Student: What surface does the binder cover on this target, an XRE family transcriptional regulator?

Tutor: A mostly helical patch with adjoining loops, mixing hydrophobic side chains, acidic groups and exposed backbone. All structures here, and all verdicts on whether binding rises, falls or holds, come from computation rather than measurement.

Student: The target sequence is: MIPEIDRDRLAMDTRDWLKSTGLSTRNASSAHEGLNPAMISRACSCQVLSAASHLALCTAMGVDPSDYLVFHDRGQRNQAVTASAQRETPRAVP

The starting antibody Fv is: VH: EVQLVESGGGLVQPDGSLRLSCAVSGYTSYRRFAWNWIRQTPGKGLEWVASVNYKGEKNYNPSVKGRITISRDGSKNTFYLQMNSLRAEDTAVYYCAKSVITPYLGFINVWGQGTLVTVSS VL: DIQLTQSPSSLSASVGDRVTITCRASKSVSSGGRNFLNWYQQKPGRAPKLLIYAASNLFSGVPSRFSGSGSGTDFTLTISSLQPEDFATYYCQQQVSSPLTFGQGTKVEIK

A model of the two together, with the target as the first chain:
């Protein structure tokens, strides 16, 4: 089982976060340390983020970065197992 | 879009008790906010009363500490304000409000319509 | 507690006027280089609505004639050309420390 980021869920959560806060991509990135519009766009498009980008985005949203941990079968399956198959992920307090 | 609707206001006698409700509708998958009660008296403006976040952490204005309790039921879509030992100064319109709180930002982005509480003397 | 004092408490103005409202905090509302000072508009019989967050950022859907400025303890809301729908009461609010506090309000009335 290969550890990966659940990019579909991260994308959904990022879009929902912008909607529910009322912040545009520009305003959200200017207000939060370590964010820029390209990082938010990449997250919303299910693209790969650097570790630093993933940490900065999750910090801004108030979520534990490890909440997006999923596992795949090696090589031949591209479909993640559900988060319920993962280890316990403690919630960070912002 | 999130909507907040207050209920439970009305006329109450001094030293009485009243329970206000805030019904939350307009579902989204992201729910990491604080839920607030804010009251407004004629001429005195707005006063923050209490908050609870999604983790259940509660905060109170010292002016109401010990008399007022914020809570939520098991449904997670309704929040309450229990008010005890009511005084004339508690007469106000009570708003339920959603705030955004990040490490870098804090503001109130959604308000309910308000419910009037009158403490008669 | 951080007290917010607005000036003026009320004003009369005509459509097209430039209106300036100030908010002075008893202690700094800045932390980490950020201003935790917001502005709200309230019309009679209605709930407040957010105009400006973090001193100077226009909230989504708010007309560009509204602007905010300031830092630390001194903040200003400006309406560059007053419109009929802008006759309302305006509140500043700080969110740097608990309890959250509001200014006393500034009522903008038609002359």
């Amino acid at each position: 089982m290969i550890p990966e980021i659940d990019r579909d869920r991260l994308a959904m959560d990022t879009r929902d976060w912008l909607k529910s806060t009322g912040l545009s991509t520009r305003n959200a990135s200017s207000a939060h340390e370590g964010l820029n519009p390209a990082m938010i766009s990449r997250a919303c498009s299910c693209q790969v983020l650097s570790a630093a980008s993933h940490l900065a985005l999750c910090t801004a949203m108030g979520v534990d970065p490890s909440d997006y941990l999923v596992f795949h079968d090696r090589g031949q399956r591209n479909q993640a197992v559900t988060a319920s198959a993962q280890r316990e992920t403690p919630r960070a307090v912002p | 879009e999130v909507q907040l609707v207050e209920s439970g206001g009305g006329l109450v006698q001094p030293d009485g008790s009243l329970r206000l409700s805030c019904a939350v509708s307009g579902y989204t998958s992201y729910r990491r906010f604080a839920w607030n009660w804010i009251r407004q008296t004629p001429g005195k403006g707005l006063e923050w009363v209490a908050s609870v976040n999604y983790k259940g952490e509660k905060n109170y204005n010292p002016s109401v500490k010990g008399r007022i309790t914020i809570s939520r039921d098991g449904s997670k879509n309704t929040f309450y304000l229990q008010m005890n030992s009511l005084r004339a100064e508690d007469t106000a319109v009570y708003y339920c409000a959603k705030s955004v709180i990040t490490p870098y930002l804090g503001f109130i982005n959604v308000w309910g319509q308000g419910t009037l509480v009158t403490v008669s003397s | 507690d951080i007290q917010l004092t607005q000036s003026p408490s009320s004003l009369s103005a005509s459509v097209g006027d430039r209106v300036t409202i100030t908010c002075r905090a008893s202690k700094s509302v800045s932390s980490g280089g950020r201003n935790f000072l917001n502005w709200y508009q309230q019309k009679p019989g209605r709930a407040p609505k957010l105009l400006i967050y973090a001193a100077s950022n226009l909230f989504s859907g708010v007309p560009s004639r509204f602007s905010g400025s300031g830092s630390g303890t001194d903040f200003t809301l400006t309406i560059s050309s007053l419109q009929p729908e802008d006759f309302a009461t305006y509140y500043c609010q700080q969110q740097v420390s608990s309890p959250l506090t509001f200014g006393q309000g500034t009522k903008v009335e038609i002359k």

Tutor: We number sequentially along each chain. H: and L: mark the antibody's heavy and light chains, and unprefixed residues belong to the target. Each round builds on the best design so far, the template.

Student: What does H:Y30->F + H:P103->Y + H:Y104->W + L:R34->F do?

Tutor: The modelled interface deteriorates, and no reliable pose emerges. In the template, H:Y30 in CDR-H1 touches D16, W17 and M61, H:P103 and H:Y104 in CDR-H3 graze T59 and cover H32 and E33 respectively, and L:R34 in CDR-L1 pairs with E33. Phenylalanine can reproduce neither that salt bridge nor the hydrogen bond from H:Y30 to the M61 backbone, but no single mutation can be blamed.

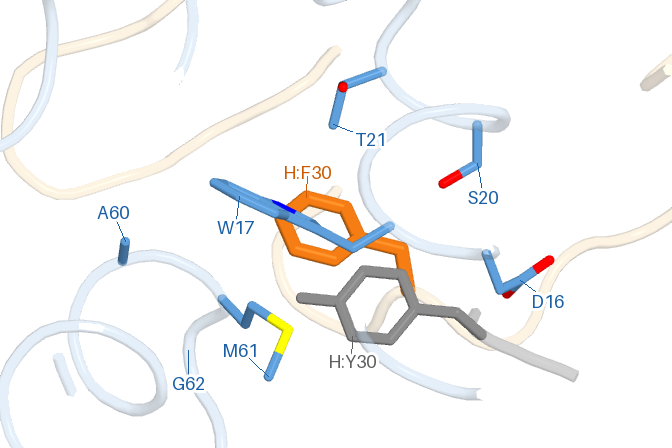
H:Y30->F overlaid on the template's pose near D16, W17 and M61, with the old side chain gray, the new one orange and target residues blue. Here and below, any dashes link polar atoms that lie close in one sampled model; only those that persist from model to model count as bonds in the text.

Student: And H:Y30->M + H:R32->Y + H:P103->R + H:N109->D?

Tutor: This is a poorer predicted binder, also with an uncertain pose. It gives up the salt bridge from H:R32 to D67. H:N109 hydrogen-bonds to the backbone of S20 and T21, where aspartate, unable to donate, may be a poor substitute.

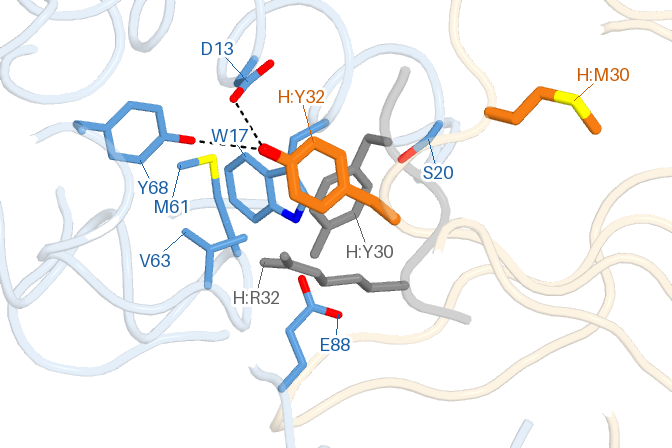
H:R32->Y + H:Y30->M near W17, M61 and V63.

Student: What about H:R32->F + H:Y54->D + H:L105->I + H:F107->Y?

Tutor: The modelled interaction gets much stronger, and this becomes the template. The pose shifts. Where arginine touched V63 and paired with D67, H:F32 nestles among D13, D16, W17, M61 and V63, and its backbone hydrogen-bonds to S20. An aromatic ring plausibly suits this partly hydrophobic site, which H:Y30 vacates.

H:Y107 trades contact with L23 for a hydrogen bond to the T21 backbone. H:I105 keeps A31 and H32 but leaves L23, which L:F59 picks up. H:D54 loses tyrosine's bond to the G62 backbone, while H:R31 gains a salt bridge with D13. The credit belongs to the set.

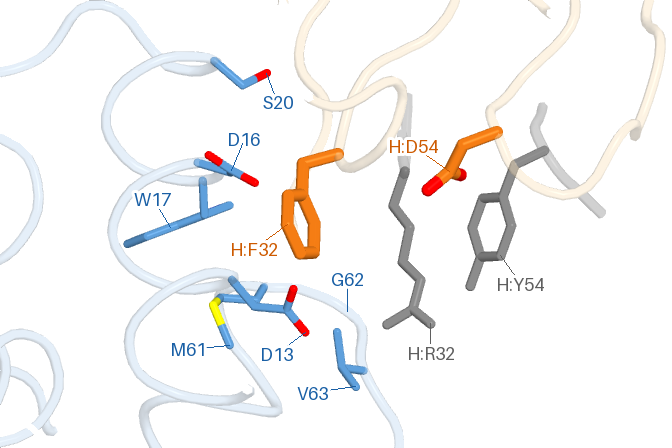
H:R32->F + H:Y54->D with D13, W17, M61, G62 and V63.

Student: How does H:S29->V + H:K55->R + H:N109->Q + L:R34->E fare?

Tutor: It falls far behind in the prediction, with no dependable pose. H:S29 and H:K55 only brush the target. More plausible culprits are glutamate at L:34, which would repel E33, and the longer glutamine at H:109, which could misplace the backbone hydrogen bonds.

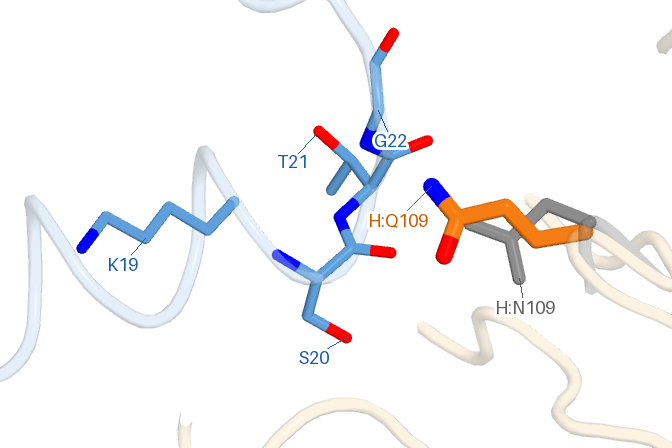
H:N109->Q overlaid on the template's pose beside S20 and T21.

Student: What happens with H:Y30->F + H:E57->T?

Tutor: The modelled interface improves, and both mutations are carried forward. Neither H:30 nor H:57, in CDR-H2, contacts the target consistently before or after, so contacts don't explain the gain. Unlike in the first round, H:Y30 has no hydrogen bond to the target to lose.

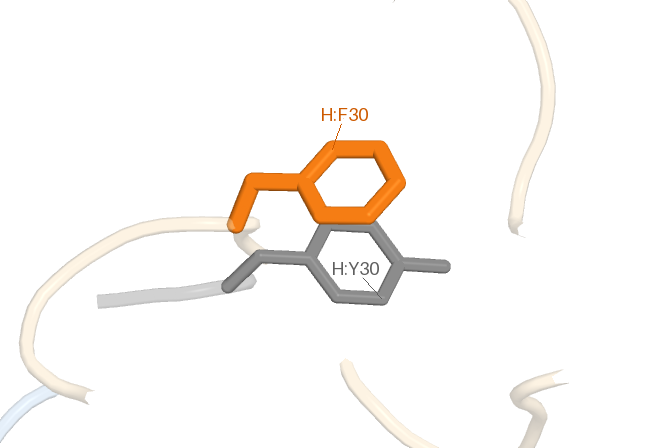
H:Y30->F, with no target residue close enough to draw.

Student: And H:Y104->G?

Tutor: It is predicted to impair binding severely. The ring lay against H32 and E33, whereas glycine scarcely reaches H32. Despite new contacts elsewhere, H:T102 loses its hold on H32 and L:R34 its salt bridge, suggesting that the tyrosine also supports its neighbours.

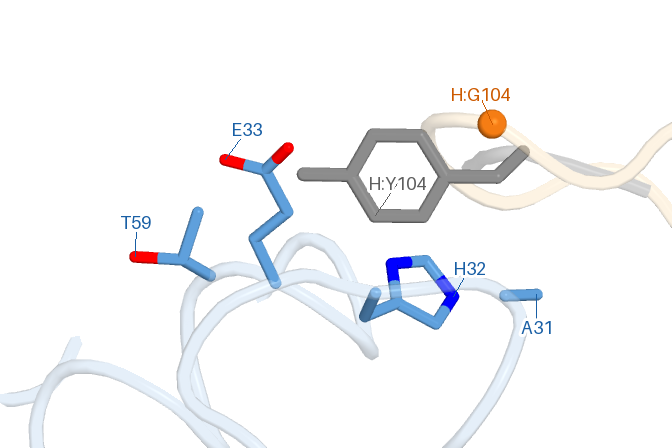
H:Y104->G beside H32 and E33.

Student: What does H:A34->S give?

Tutor: A better predicted binder, which becomes the template. This CDR-H1 position has no persistent target contact with either residue. The added hydroxyl might affect the loop's shape, but that is conjecture.

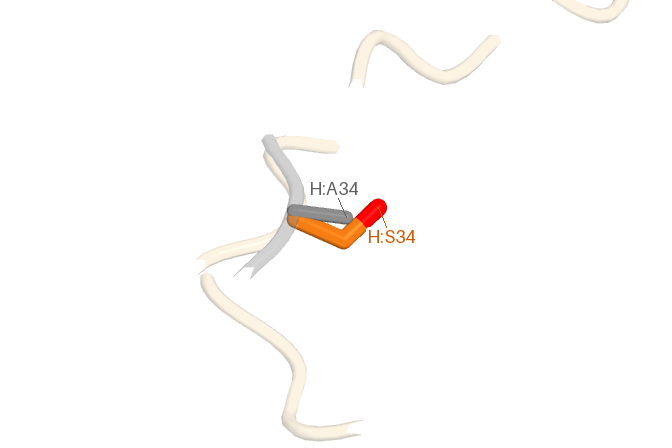
H:A34->S, with no target residue within drawing range.

Student: How about H:Y104->H?

Tutor: The modelled interaction gets much weaker. Histidine still touches H32 and E33, yet H:I105 loses A31 and H:K98 loses a hydrogen bond to S20. Together with the glycine result, this suggests that the larger tyrosine ring helps seat CDR-H3.

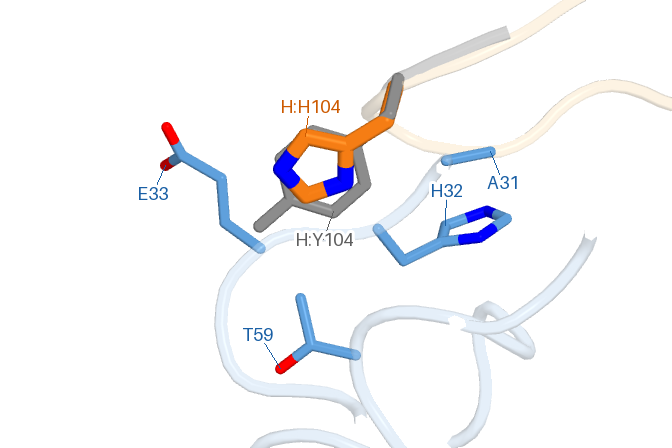
H:Y104->H near A31, H32 and E33.

Student: And H:Y27->V + H:V100->P?

Tutor: The pair comes out far behind in the prediction. Valine at H:27 retains little of tyrosine's contact with K19. Proline at H:100 keeps T21 and adds S20, but the pose shifts, H:T102 leaves H32 and H:K98 loses a bond to S20. Proline may distort CDR-H3, though its effect isn't isolated.

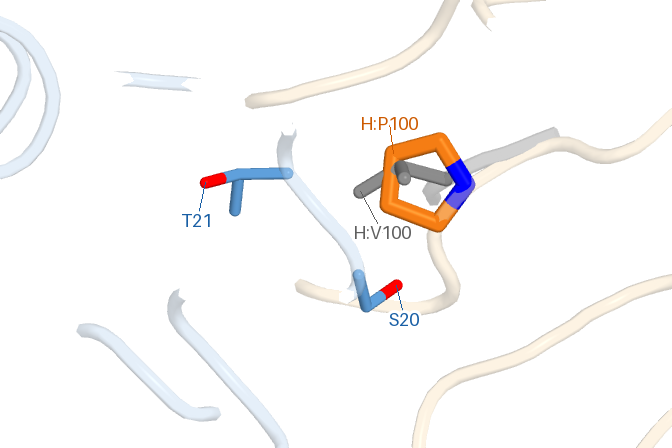
H:V100->P beside S20 and T21, with the old binder overlaid on the new pose.

Student: What comes of H:S29->R + L:Y53->F?

Tutor: The modelled interface deteriorates sharply. At framework position L:53, phenylalanine keeps L23 and adds N27. H:R29 finds no lasting partner where serine brushed D16, and nearby H:R31 loses its salt bridge while H:F32 loses D13 and D16. That loosening of CDR-H1 may be the cost, and either mutation could contribute.

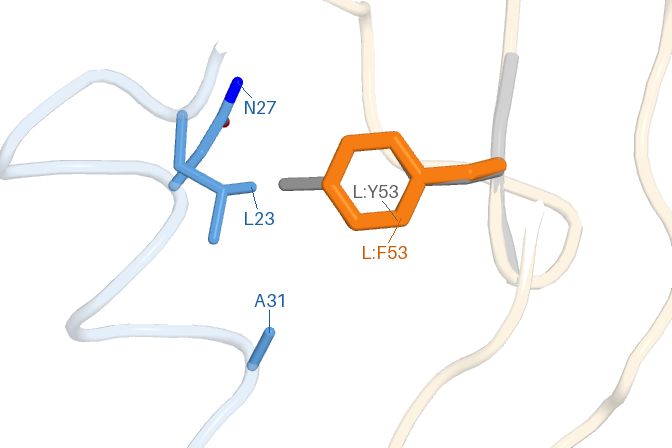
L:Y53->F near L23 and N27, with the old binder overlaid on the new pose.

Student: What about H:F32->M + H:Y104->L?

Tutor: It is a far poorer predicted binder, and its placement is unresolved. Both rings, one by W17 and M61 and one by H32 and E33, give way to aliphatic chains. Hydrophobicity alone may not replace their flat surfaces.

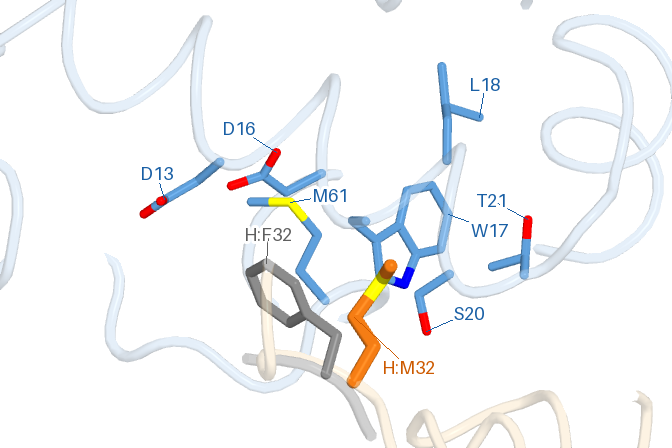
H:F32->M overlaid on the template's pose near D16, W17 and M61.

Student: And L:R34->Y?

Tutor: The modelled interaction gets weaker. Tyrosine still touches E33 and hydrogen-bonds to it, but the salt bridge and the bond to the A31 backbone disappear, as does a bond from H:K98 to S20. A positive charge seems to suit E33 better.

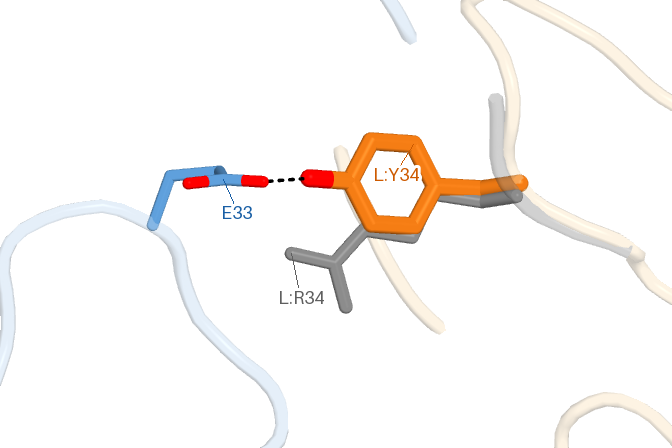
L:R34->Y beside E33, with the old binder overlaid on the new pose.

Student: How does H:F32->H + H:Y104->F + L:Y53->N + L:S60->T do?

Tutor: It is predicted to impair binding greatly, leaving no trustworthy pose. Polar residues replace the rings that meet M61 and L23, H:104 loses its hydroxyl, and a methyl group is added where L:S60 in CDR-L2 bonds to the G22 backbone. Any of these could matter.

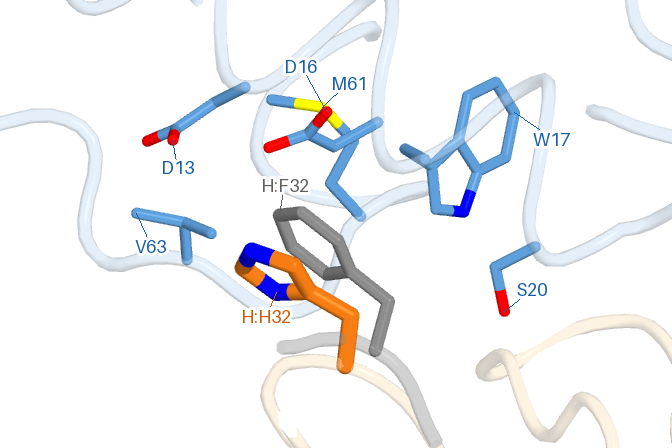
H:F32->H overlaid on the template's pose near W17, M61 and V63.

Student: What does L:Y53->W do?

Tutor: It comes out behind in the prediction. Tryptophan keeps L23 and reaches A31, and H:Y107 gains contact with T21, but H:I105 loses A31. The bulkier ring may be displacing its neighbour.

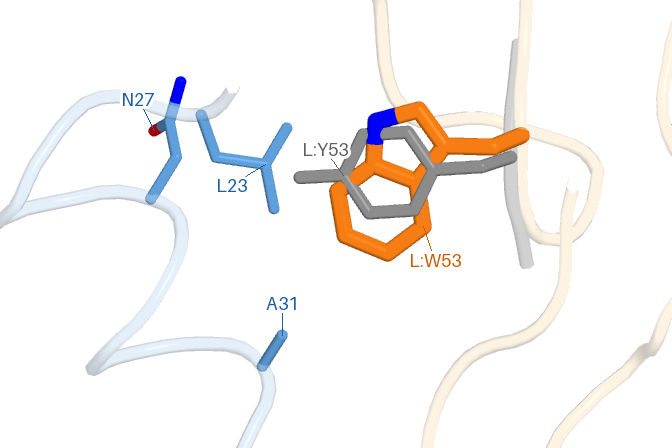
L:Y53->W with L23, N27 and A31.

Student: And H:F32->M alone?

Tutor: The modelled interface deteriorates greatly. Methionine touches M61 and G62 but gives up D13, D16, W17, V63 and the backbone bond to S20. This isolates the position's importance, and suggests that a flexible chain cannot fill the site as the ring does.

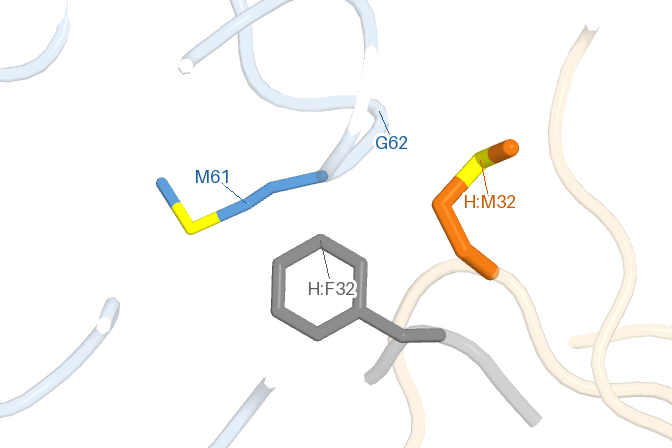
H:F32->M beside M61 and G62, with the old binder overlaid on the new pose.

Student: Which design is best overall?

Tutor: The one with H:Y30->F + H:R32->F + H:A34->S + H:Y54->D + H:E57->T + H:L105->I + H:F107->Y. It is a far better predicted binder than the start, with a confidently modelled interface.

Its sequence is: VH: EVQLVESGGGLVQPDGSLRLSCAVSGYTSFRFFSWNWIRQTPGKGLEWVASVNDKGTKNYNPSVKGRITISRDGSKNTFYLQMNSLRAEDTAVYYCAKSVITPYIGYINVWGQGTLVTVSS VL: DIQLTQSPSSLSASVGDRVTITCRASKSVSSGGRNFLNWYQQKPGRAPKLLIYAASNLFSGVPSRFSGSGSGTDFTLTISSLQPEDFATYYCQQQVSSPLTFGQGTKVEIK

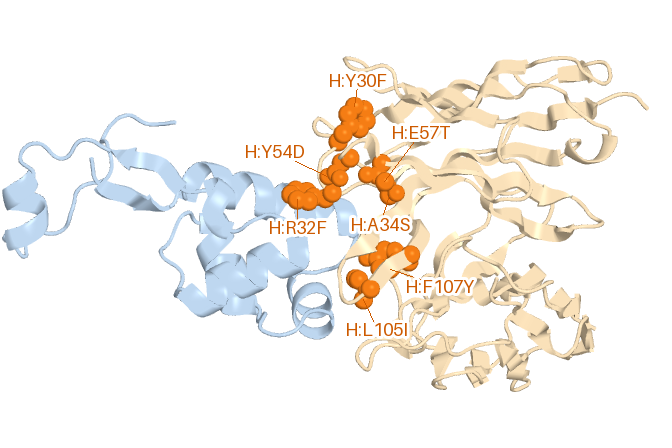
The final complex, with the target pale blue, the binder pale orange and side chains that differ from the start as orange spheres.

Student: So what does this target want from a binder?

Tutor: The predictions favor phenylalanine at H:32 against W17, M61 and V63, tyrosine at H:104 over H32 and E33, arginine at L:34 to pair with E33, and tyrosine rather than tryptophan at L:53 beside L23. Single mutations support each of these.

The modelled contacts also point to a positive H:R31 by D13, and to hydrogen-bonding side chains such as H:K98, H:Y107 and H:N109 along S20 and T21, and H:T102 at H32. Avoid shrinking or removing the rings at H:32 and H:104, dropping the charge at L:34, or adding bulk at L:53. On weaker evidence, be wary of proline at H:100 and of altering H:N109.